The target is a DUF930 domain-containing protein from Microbulbifer, possibly just one domain of it, and the binder is a 125-residue nanobody.

Target sequence: MLHAPTAVVRFSLPLLAVLALSAWTRAADETVGEPQLSAAQTKVVEEQIAGLKSAEGRQLASKWSNAKKVAEVMCQPLALETLRARVPGTDRVFLGTEDQGTLTLSSNRLLSGRGELRLGNDWREFLFDCHLDPDTGKATAFRVTFEER

Starting nanobody: QVQLVETGGGLVQAGGSLRLSCAASGRTFSKYDMAWFRQAPGTEREFVALIMRRGETVYADSVKGRFVISRDNDKNMAYLQMNSLKSEDTAIYYCGALRSGFQLYIGDPSEQDYWGQGTQVTVSS

A model of the two together, with the target as the first chain:
């Protein structure tokens, strides 16, 4: 049983091969689906959706992409807080749709997209990055860029 | 900014039919999920039906099979066909609009972005 350390050399070679195969596998799987959420992230999403009072809301939320689940469950609270601070009077924040190009989950650590805030009767567009912690299932930062200069 | 106006309400005998229309004004109708709610005296406003921007529909159990929601994005219209009406369907019917993709609160009247003024439907026995 003391021969376990000699596998270190073989571990290095298989690790490089596994990484290369993993990159090719991810490229092929990217044509099919989104990045996977962590167990902690999945738990937070599932608990929040199950807690919705509306049966209709639960049914629709169960069909969301991972990007939309992350947007609504993890990013939305921090987005609203951030945008209220930057644009006083903000009373609603909208983070993308299921349409291509409005939400992109590039990894379980980053959601990017476009959104809108409501100020009175007006909507103002913005781009955003939402940083995620896979260990806690929470958003850790929300950055906003307004498109018009 | 979206303004919503409901039409088509009225008095109808039980078993009859009515068609409600919701005319939307504004440049972004196609970005919204459209819904109908209703409110009887002394009750909370309740969800009736939804049609998403792409045409997927959801119905409250109390109206499933009797009511049909539809939309025409070219005309900025949403419709509610109400068949086999019952006295329990008597209410003010409201058209609501919720920005598509903000579906966590679908069916929640406090979370609609815009409301119409409502149209009365009265079903007599």
């Amino acid at each position: 049983m003391l021969h376990a350390p000699t596998a270190v050399v073989r571990f290095s070679l298989p690790l490089l091969a596994v990484l290369a195969l993993s990159a090719w596998t991810r490229a092929a799987d990217e044509t099919v689906g989104e990045p996977q959420l962590s167990a902690a992230q999945t738990k937070v999403v599932e608990e929040q959706i199950a807690g919705l009072k509306s049966a209709e809301g639960r049914q629709l939320a169960s069909k969301w992409s991972n990007a939309k689940k992350v947007a609504e469950v993890m990013c939305q609270p921090l987005a609203l807080e951030t945008l209220r601070a930057r644009v006083p009077g903000t009373d609603r924040v909208f983070l993308g749709t299921e349409d291509q190009g409005t939400l992109t989950l590039s990894s379980n650590r980053l959601l990017s997209g476009r959104g809108e805030l409501r100020l009175g009767n007006d909507w103002r567009e913005f781009l955003f990055d939402c940083h995620l912690d896979p260990d806690t299932g929470k958003a850790t930062a929300f950055r906003v860029t307004f498109e018009e200069r | 900014q979206v303004q919503l106006v409901e039409t088509g309400g009225g008095l109808v005998q039980a078993g009859g039919s009515l068609r409600l229309s919701c005319a939307a004004s504004g440049r972004t109708f196609s970005k919204y999920d459209m819904a109908w709610f209703r409110q009887a005296p002394g009750t909370e406003r309740e969800f009736v039906a939804l049609i998403m921007r792409r045409g997927e529909t959801v119905y409250a159990d109390s109206v499933k099979g009797r009511f049909v929601i539809s939309r025409d994005n070219d005309k900025n219209m949403a419709y509610l066909q109400m068949n086999s009406l019952k006295s329990e369907d008597t209410a003010i019917y409201y058209c609501g609009a919720l920005r598509s993709g903000f579906q966590l609160y679908i069916g929640d009247p406090s979370e609609q972005d815009y409301w119409g003024q409502g149209t009365q439907v009265t079903v007599s026995s």

Numbering is sequential along each chain, without an antibody scheme. The target's site spans a helical region around Leu60 and Lys68, strands carrying Arg92, Phe94, Glu116 and Arg118, and loops bearing Leu52, Trp64 and Asp99. The nanobody approaches mainly through CDR3, supported by CDR2.

All structures and outcomes here are predictions from a structural model, plausible but untested. Each design is compared with the parent sequence, meaning the best one so far.

## Design 1: Y105N

Making Y105N would probably leave binding unchanged. Tyr105 in CDR3 has no stable contact, and the smaller Asn only grazes the target's Leu52 and Lys53. Elsewhere, the binder gains packing against the target's Gly57 and Leu60, while its Phe47 leaves the target's Glu56 and its Glu111 loses a salt bridge to Arg92. The parent sequence stays.

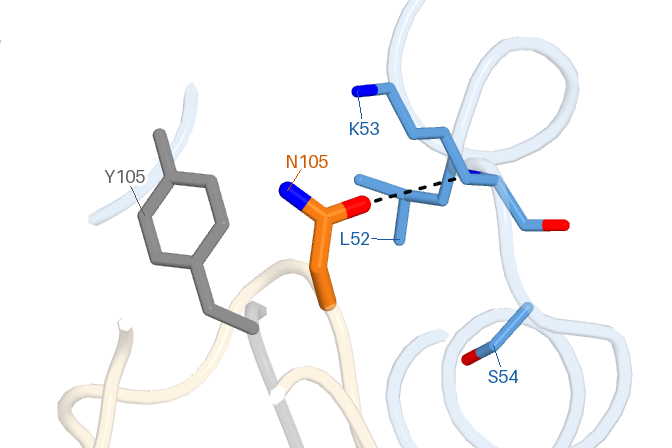
Y105N near the target's Leu52, Lys53 and Ser54, with the old side chain gray, the new one orange and target residues blue. Only one of the repeated predictions is pictured each time, with dashes for its possible hydrogen bonds; only those that persist from model to model count as bonds in the text.

## Design 2: F102P

The F102P variant is predicted to bind as well as the parent sequence, which is kept. Phe102 in CDR3 rests against the target's Arg92 and Phe94. Proline removes the aromatic ring and constrains the backbone, but the variant cannot be placed reliably, so contacts do not explain this tolerance.

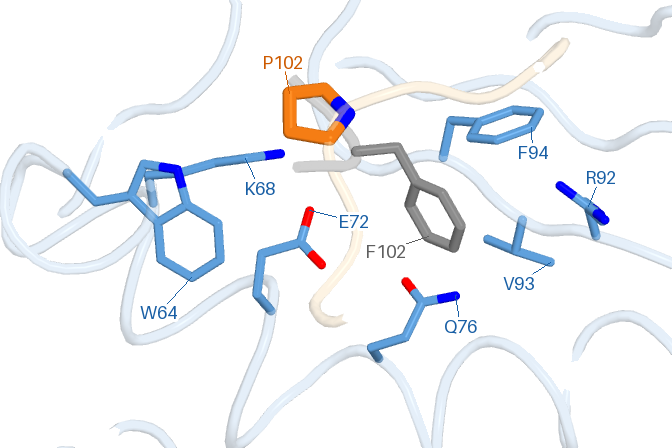
F102P with target residues including Trp64, Lys68, Arg92 and Phe94.

## Design 3: R53I/R99S

If we introduce R53I/R99S, we expect steady binding. In CDR2, Ile53 trades arginine's salt bridge to the target's Asp99 for packing against Glu98. In CDR3, Ser99 still touches the target's Phe94 but gives up the salt bridge to Glu116. The binder's Glu111 also lets go of Arg92, while its Arg54 gains a hydrogen bond to the Glu98 backbone. The gains may offset the losses; neither substitution is kept.

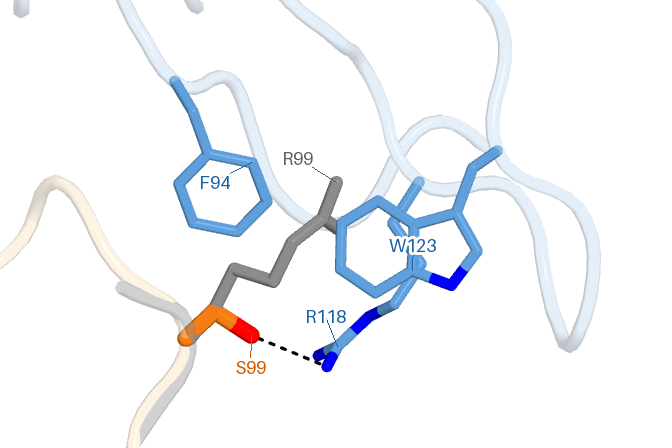
R99S beside the target's Phe94, Arg118 and Trp123, with the old binder superimposed on the new pose.

## Design 4: L98I

Set against the parent sequence, L98I is predicted to match it and is not adopted. Leu98 in CDR3 only brushes the target's Arg92, so an isomer may have little to disturb, although the variant's placement is uncertain.

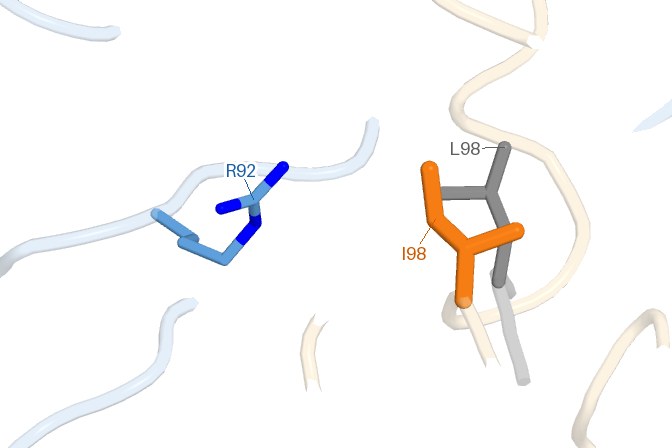
L98I near the target's Arg92.

## Design 5: M52F/I106Q

With M52F/I106Q, binding would probably be compromised. Met52 in CDR2 lightly touches the target's Leu60. Ile106 in CDR3 lies against that same leucine and hydrogen-bonds through its backbone to Ser54. Polar glutamine may suit this greasy spot poorly, but the variant has no dependable pose and neither substitution is isolated. Both are dropped.

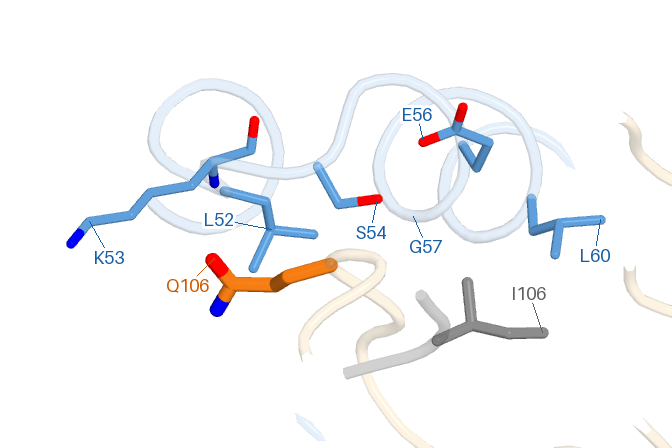
I106Q near the target's Ser54, Gly57 and Leu60, with the variant superimposed on the earlier design's pose.

## Design 6: R53H/L104W

The R53H/L104W variant is modelled as an equal of the parent sequence, which stays. His53 loses the salt bridge to the target's Asp99 and just reaches its Gln100. In CDR3, Trp104 retains leucine's contacts with the target's Leu52 and Trp64 and extends to Glu72, suggesting room for a larger ring.

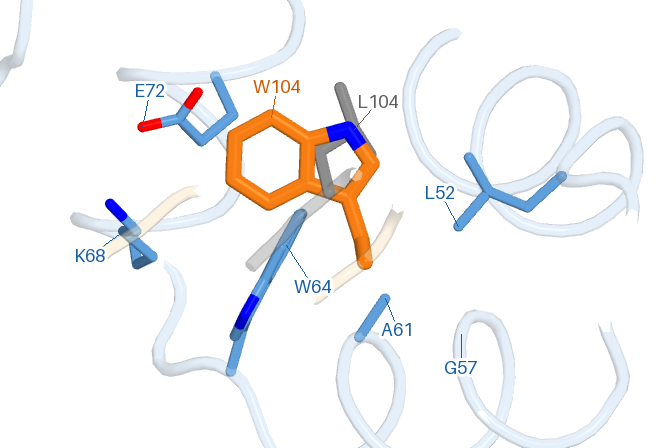
L104W among target residues including Leu52, Trp64 and Glu72.

## Design 7: L104Y

Introducing L104Y should leave predicted binding level, so it is not kept. Tyrosine could plausibly cover the target's Leu52 and Trp64 as leucine does, but its position is unresolved. So far, extra bulk here brings no evident benefit.

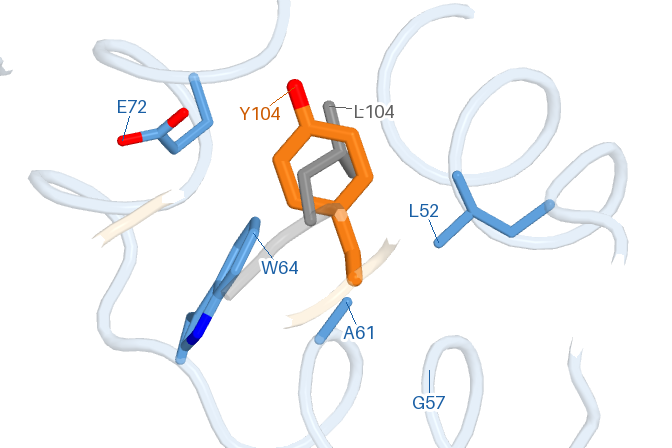
L104Y near the target's Leu52, Trp64 and Glu72.

## Design 8: D33N/S100N/G107L

D33N/S100N/G107L is predicted to outperform the parent sequence and replaces it. In CDR3, Ser100 only skims the target's Phe94 and Gly96, whereas Asn100 sits against Phe94 and hydrogen-bonds to the Gly96 backbone. Leu107 reaches the target's Glu56, which glycine did not, while the binder's Phe47 loses that contact. Position 33 in CDR1 has no stable contact either way, but sheds a negative charge.

The binder's Arg54 also bonds to the target's Glu98 backbone, and its Asp61 makes a backbone hydrogen bond to Glu56, at the cost of bringing like charges together. The fuller CDR3 contact may explain the gain, but no substitution can be credited individually.

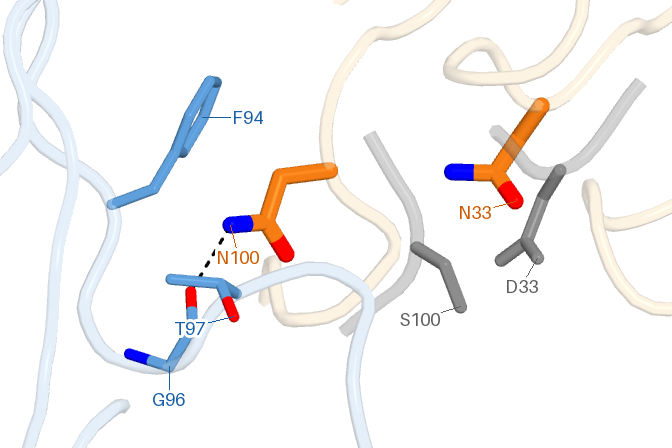
S100N and D33N with the target's Phe94, Gly96 and Thr97.

## Design 9: R53Y/R99K/Y105N

Making R53Y/R99K/Y105N would probably weaken binding. Tyr53 still lies against the target's Glu98 but loses arginine's salt bridges to Glu98 and Asp99. Lys99 preserves the contacts with the target's Phe94, Trp123 and Glu116. Asn105 loosens the contact that Tyr105 now makes with Leu52. The lost charge at 53 is a plausible cause, though designs 3 and 6 tolerated that loss in another background. The set is discarded.

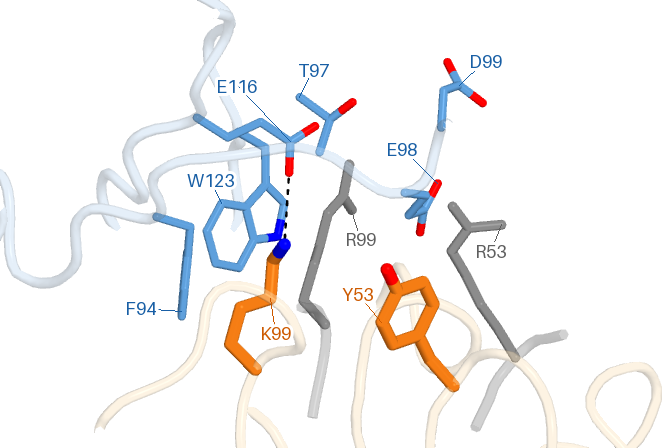
R53Y and R99K with target residues including Phe94, Glu98, Asp99 and Glu116.

## Design 10: Y105N

The Y105N variant is predicted to bind as well as the current parent sequence, which stays. Contact with the target's Leu52 fades, perhaps balanced by a salt bridge from the binder's Asp108 to Lys53 and a backbone hydrogen bond from its Phe102 to Lys68. This points to R53Y, R99K or their combination as the trouble in design 9.

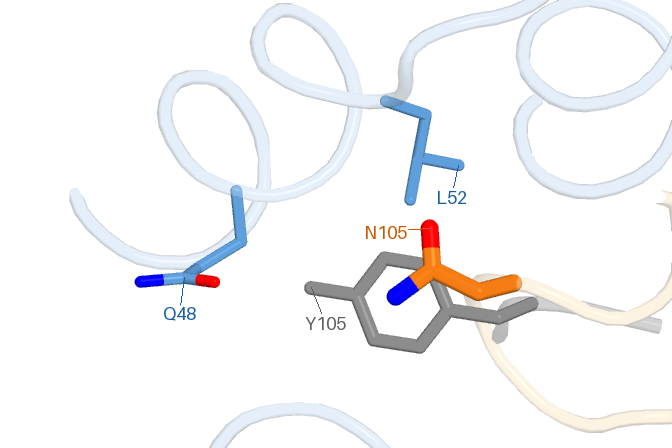
Y105N beside the target's Gln48 and Leu52.

## Design 11: Y105N/E111R

If we introduce Y105N/E111R, we expect tighter binding, and this becomes the parent sequence. Asn105 again sits only lightly on the target's Leu52 and Lys53. Arg111 in CDR3 gives up glutamate's salt bridge and hardly contacts the target's Arg92. New hydrogen bonds appear elsewhere, from the binder's Tyr32 to Trp123 and from its Asn33 and Gly101 backbone to Glu98.

Since Y105N alone was neutral, E111R seems responsible, at least alongside Asn105. Its own contacts do not explain the gain; releasing the salt bridge may let the loops settle differently.

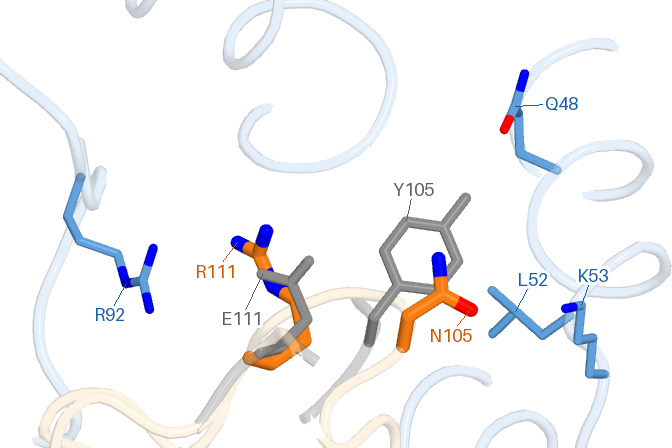
Y105N and E111R with the target's Gln48, Leu52, Lys53 and Arg92.

## Design 12: R53K/Q103N

R53K/Q103N is predicted to underperform the parent sequence and is dropped. Lys53 stays against the target's Glu98 but loses the Asp99 salt bridge, so positive charge alone does not reproduce arginine's contacts. In CDR3, the shorter Asn103 still meets the target's Phe94, but the binder's Leu104 leaves Val73 and its Gln112 loses a backbone hydrogen bond to Arg92. Either substitution could be responsible.

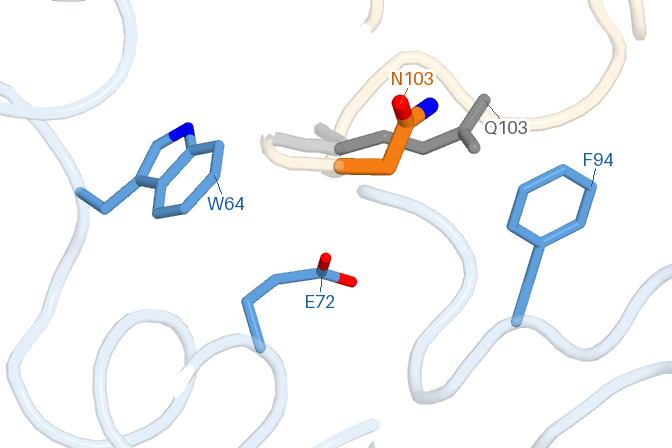
Q103N with the target's Trp64, Glu72 and Phe94.

## Design 13: F102V/S110A/Y114D

With F102V/S110A/Y114D, binding would probably suffer. Phe102 now lies against the target's Trp64, Lys68 and Glu98; the smaller valine keeps only the Trp64 packing and the backbone bond to Lys68. Further along CDR3, Ala110 loses a faint contact with the target's Arg92, and Asp114 no longer reaches Trp123, which the binder's Tyr32 also releases. Lost aromatic surface is a reasonable suspect, and the parent sequence stays.

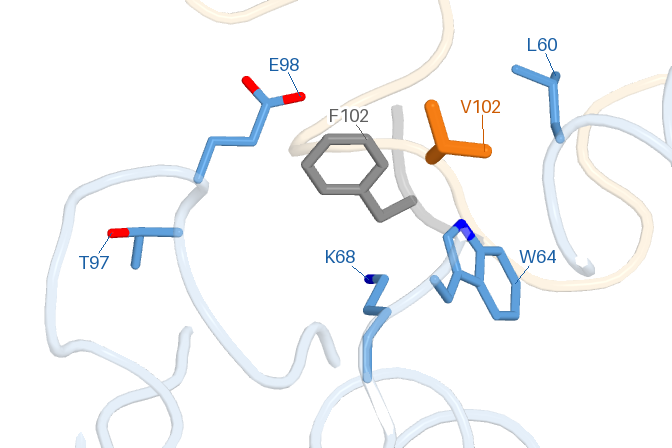
F102V among target residues including Trp64, Lys68 and Glu98.

## Design 14: F102D/L104I/D113Q

The F102D/L104I/D113Q variant is predicted to bind far worse than the parent sequence and is rejected. It has no trustworthy pose, so we reason from what is replaced. Asp102 puts a negative charge where a ring met the target's Trp64 and Glu98. Ile104 reshapes a side chain fitted against the target's Leu52, Trp64, Glu72 and Val73. Gln113, also in CDR3, removes the charge that paired with the target's Arg92 and Arg118. Any or all could contribute.

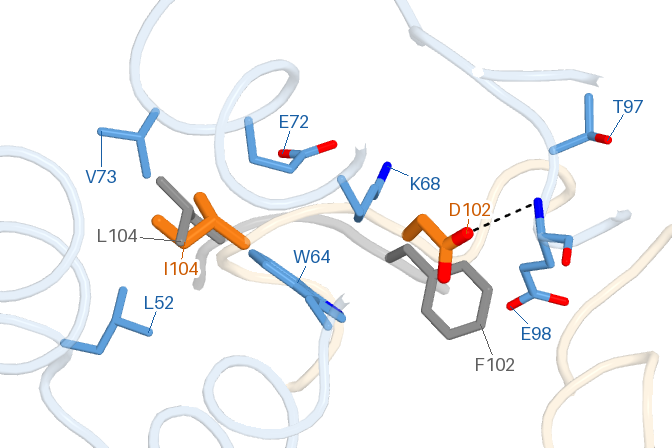
L104I and F102D with target residues including Leu52, Trp64, Val73 and Glu98.

## Design 15: F102Y/D113V

If we introduce F102Y/D113V, we expect looser binding, so neither is kept. Tyr102 leaves the target's Trp64 but remains well engaged, hydrogen-bonding to Lys68 and the Thr97 backbone. Val113 forfeits the salt bridges to the target's Arg92 and Arg118, along with the Trp123 contact, and the binder's Tyr32 and Gln112 lose their hydrogen bonds. The missing acid is the likelier cause, although it is never removed alone.

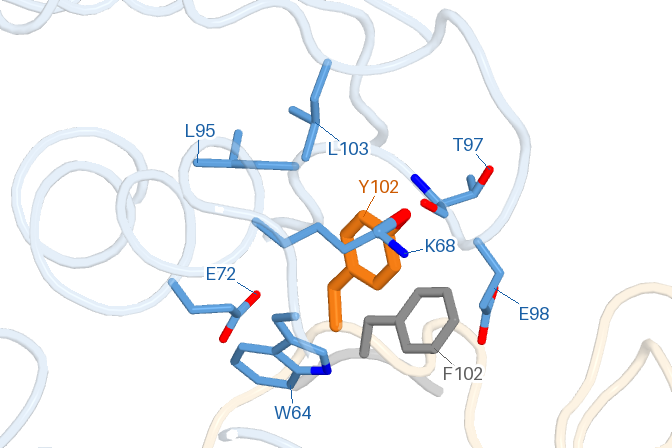
F102Y among target residues including Trp64, Lys68, Thr97 and Glu98.

## Design 16: M52F

M52F is predicted to outperform the parent sequence and is carried forward. Where methionine only grazed the target's Leu60, phenylalanine settles against it, probably burying more hydrophobic surface. This single substitution earns the credit, and it suggests that design 5 suffered from I106Q, the pairing or the earlier background.

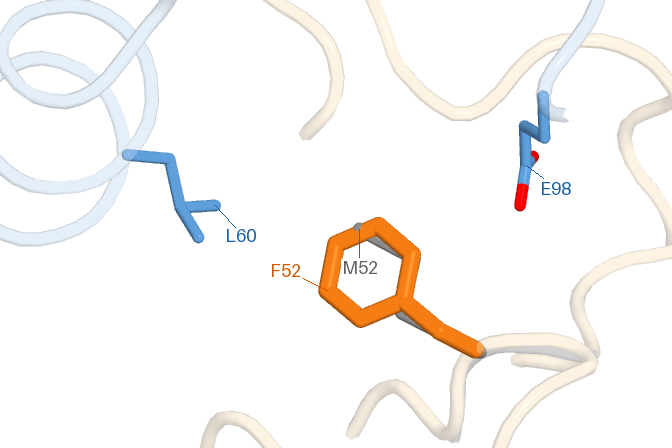
M52F beside the target's Leu60 and Glu98.

## Design 17: M34I/Q103I

Making M34I/Q103I would probably leave binding as it is, so the parent sequence stays. Position 34 in CDR1 has no lasting contact before or after. Ile103 keeps glutamine's contact with the target's Phe94 and adds Glu72, which also gains a hydrogen bond from the binder's Leu104 backbone. These additions bring no clear advantage.

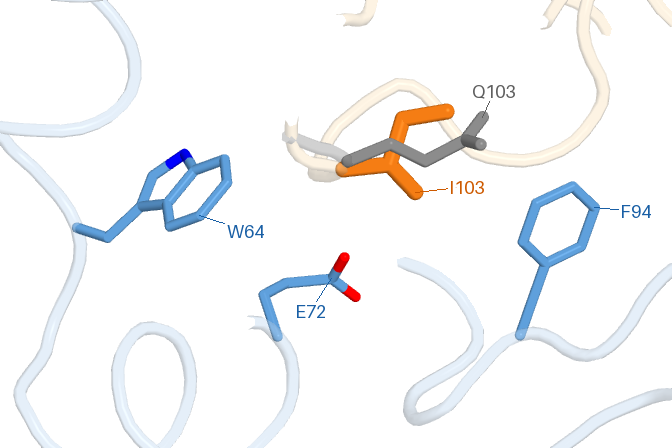
Q103I with the target's Trp64, Glu72 and Phe94.

## The resulting binder

The best design overall is design 16, carrying D33N/M52F/S100N/Y105N/G107L/E111R. It is predicted to bind far better than the start, with moderate confidence in the modelled interface.

Final sequence: QVQLVETGGGLVQAGGSLRLSCAASGRTFSKYNMAWFRQAPGTEREFVALIFRRGETVYADSVKGRFVISRDNDKNMAYLQMNSLKSEDTAIYYCGALRNGFQLNILDPSRQDYWGQGTQVTVSS

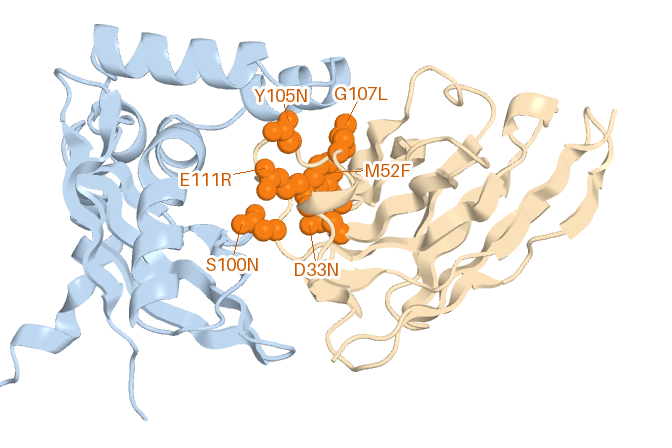
The whole final complex, with the target pale blue, the binder pale orange and side chains that differ from the start as orange spheres.

The predictions favor a binder that covers the target's hydrophobic patches: Phe52 against Leu60, Phe102 against Trp64 and Lys68, and Leu104 against Leu52, Trp64 and Val73. The target's Phe94 is covered by the binder's Arg99, Asn100 and Gln103, with isoleucine also acceptable at 103. Larger rings at 104 offered no advantage in the starting background.

Around these patches, the favored designs pair the binder's Arg53 with the target's Asp99, Arg99 with Glu116, Asp108 with Lys53 and Asp113 with Arg92. Hydrogen bonds run from the binder's Asn100 to the Gly96 backbone, from Asn33 to Glu98, and from Tyr32 and Tyr114 to Trp123. Not every salt bridge appears worth keeping, since arginine is preferred to glutamate at 111 alongside Asn105.

Once this interface has formed, the predictions argue against replacing the binder's Arg53, shrinking or charging Phe102, or removing the acid at 113, and glutamine at 106 looked unpromising earlier. These cautions all come from combined substitutions, so they are less certain than the preference for phenylalanine at 52.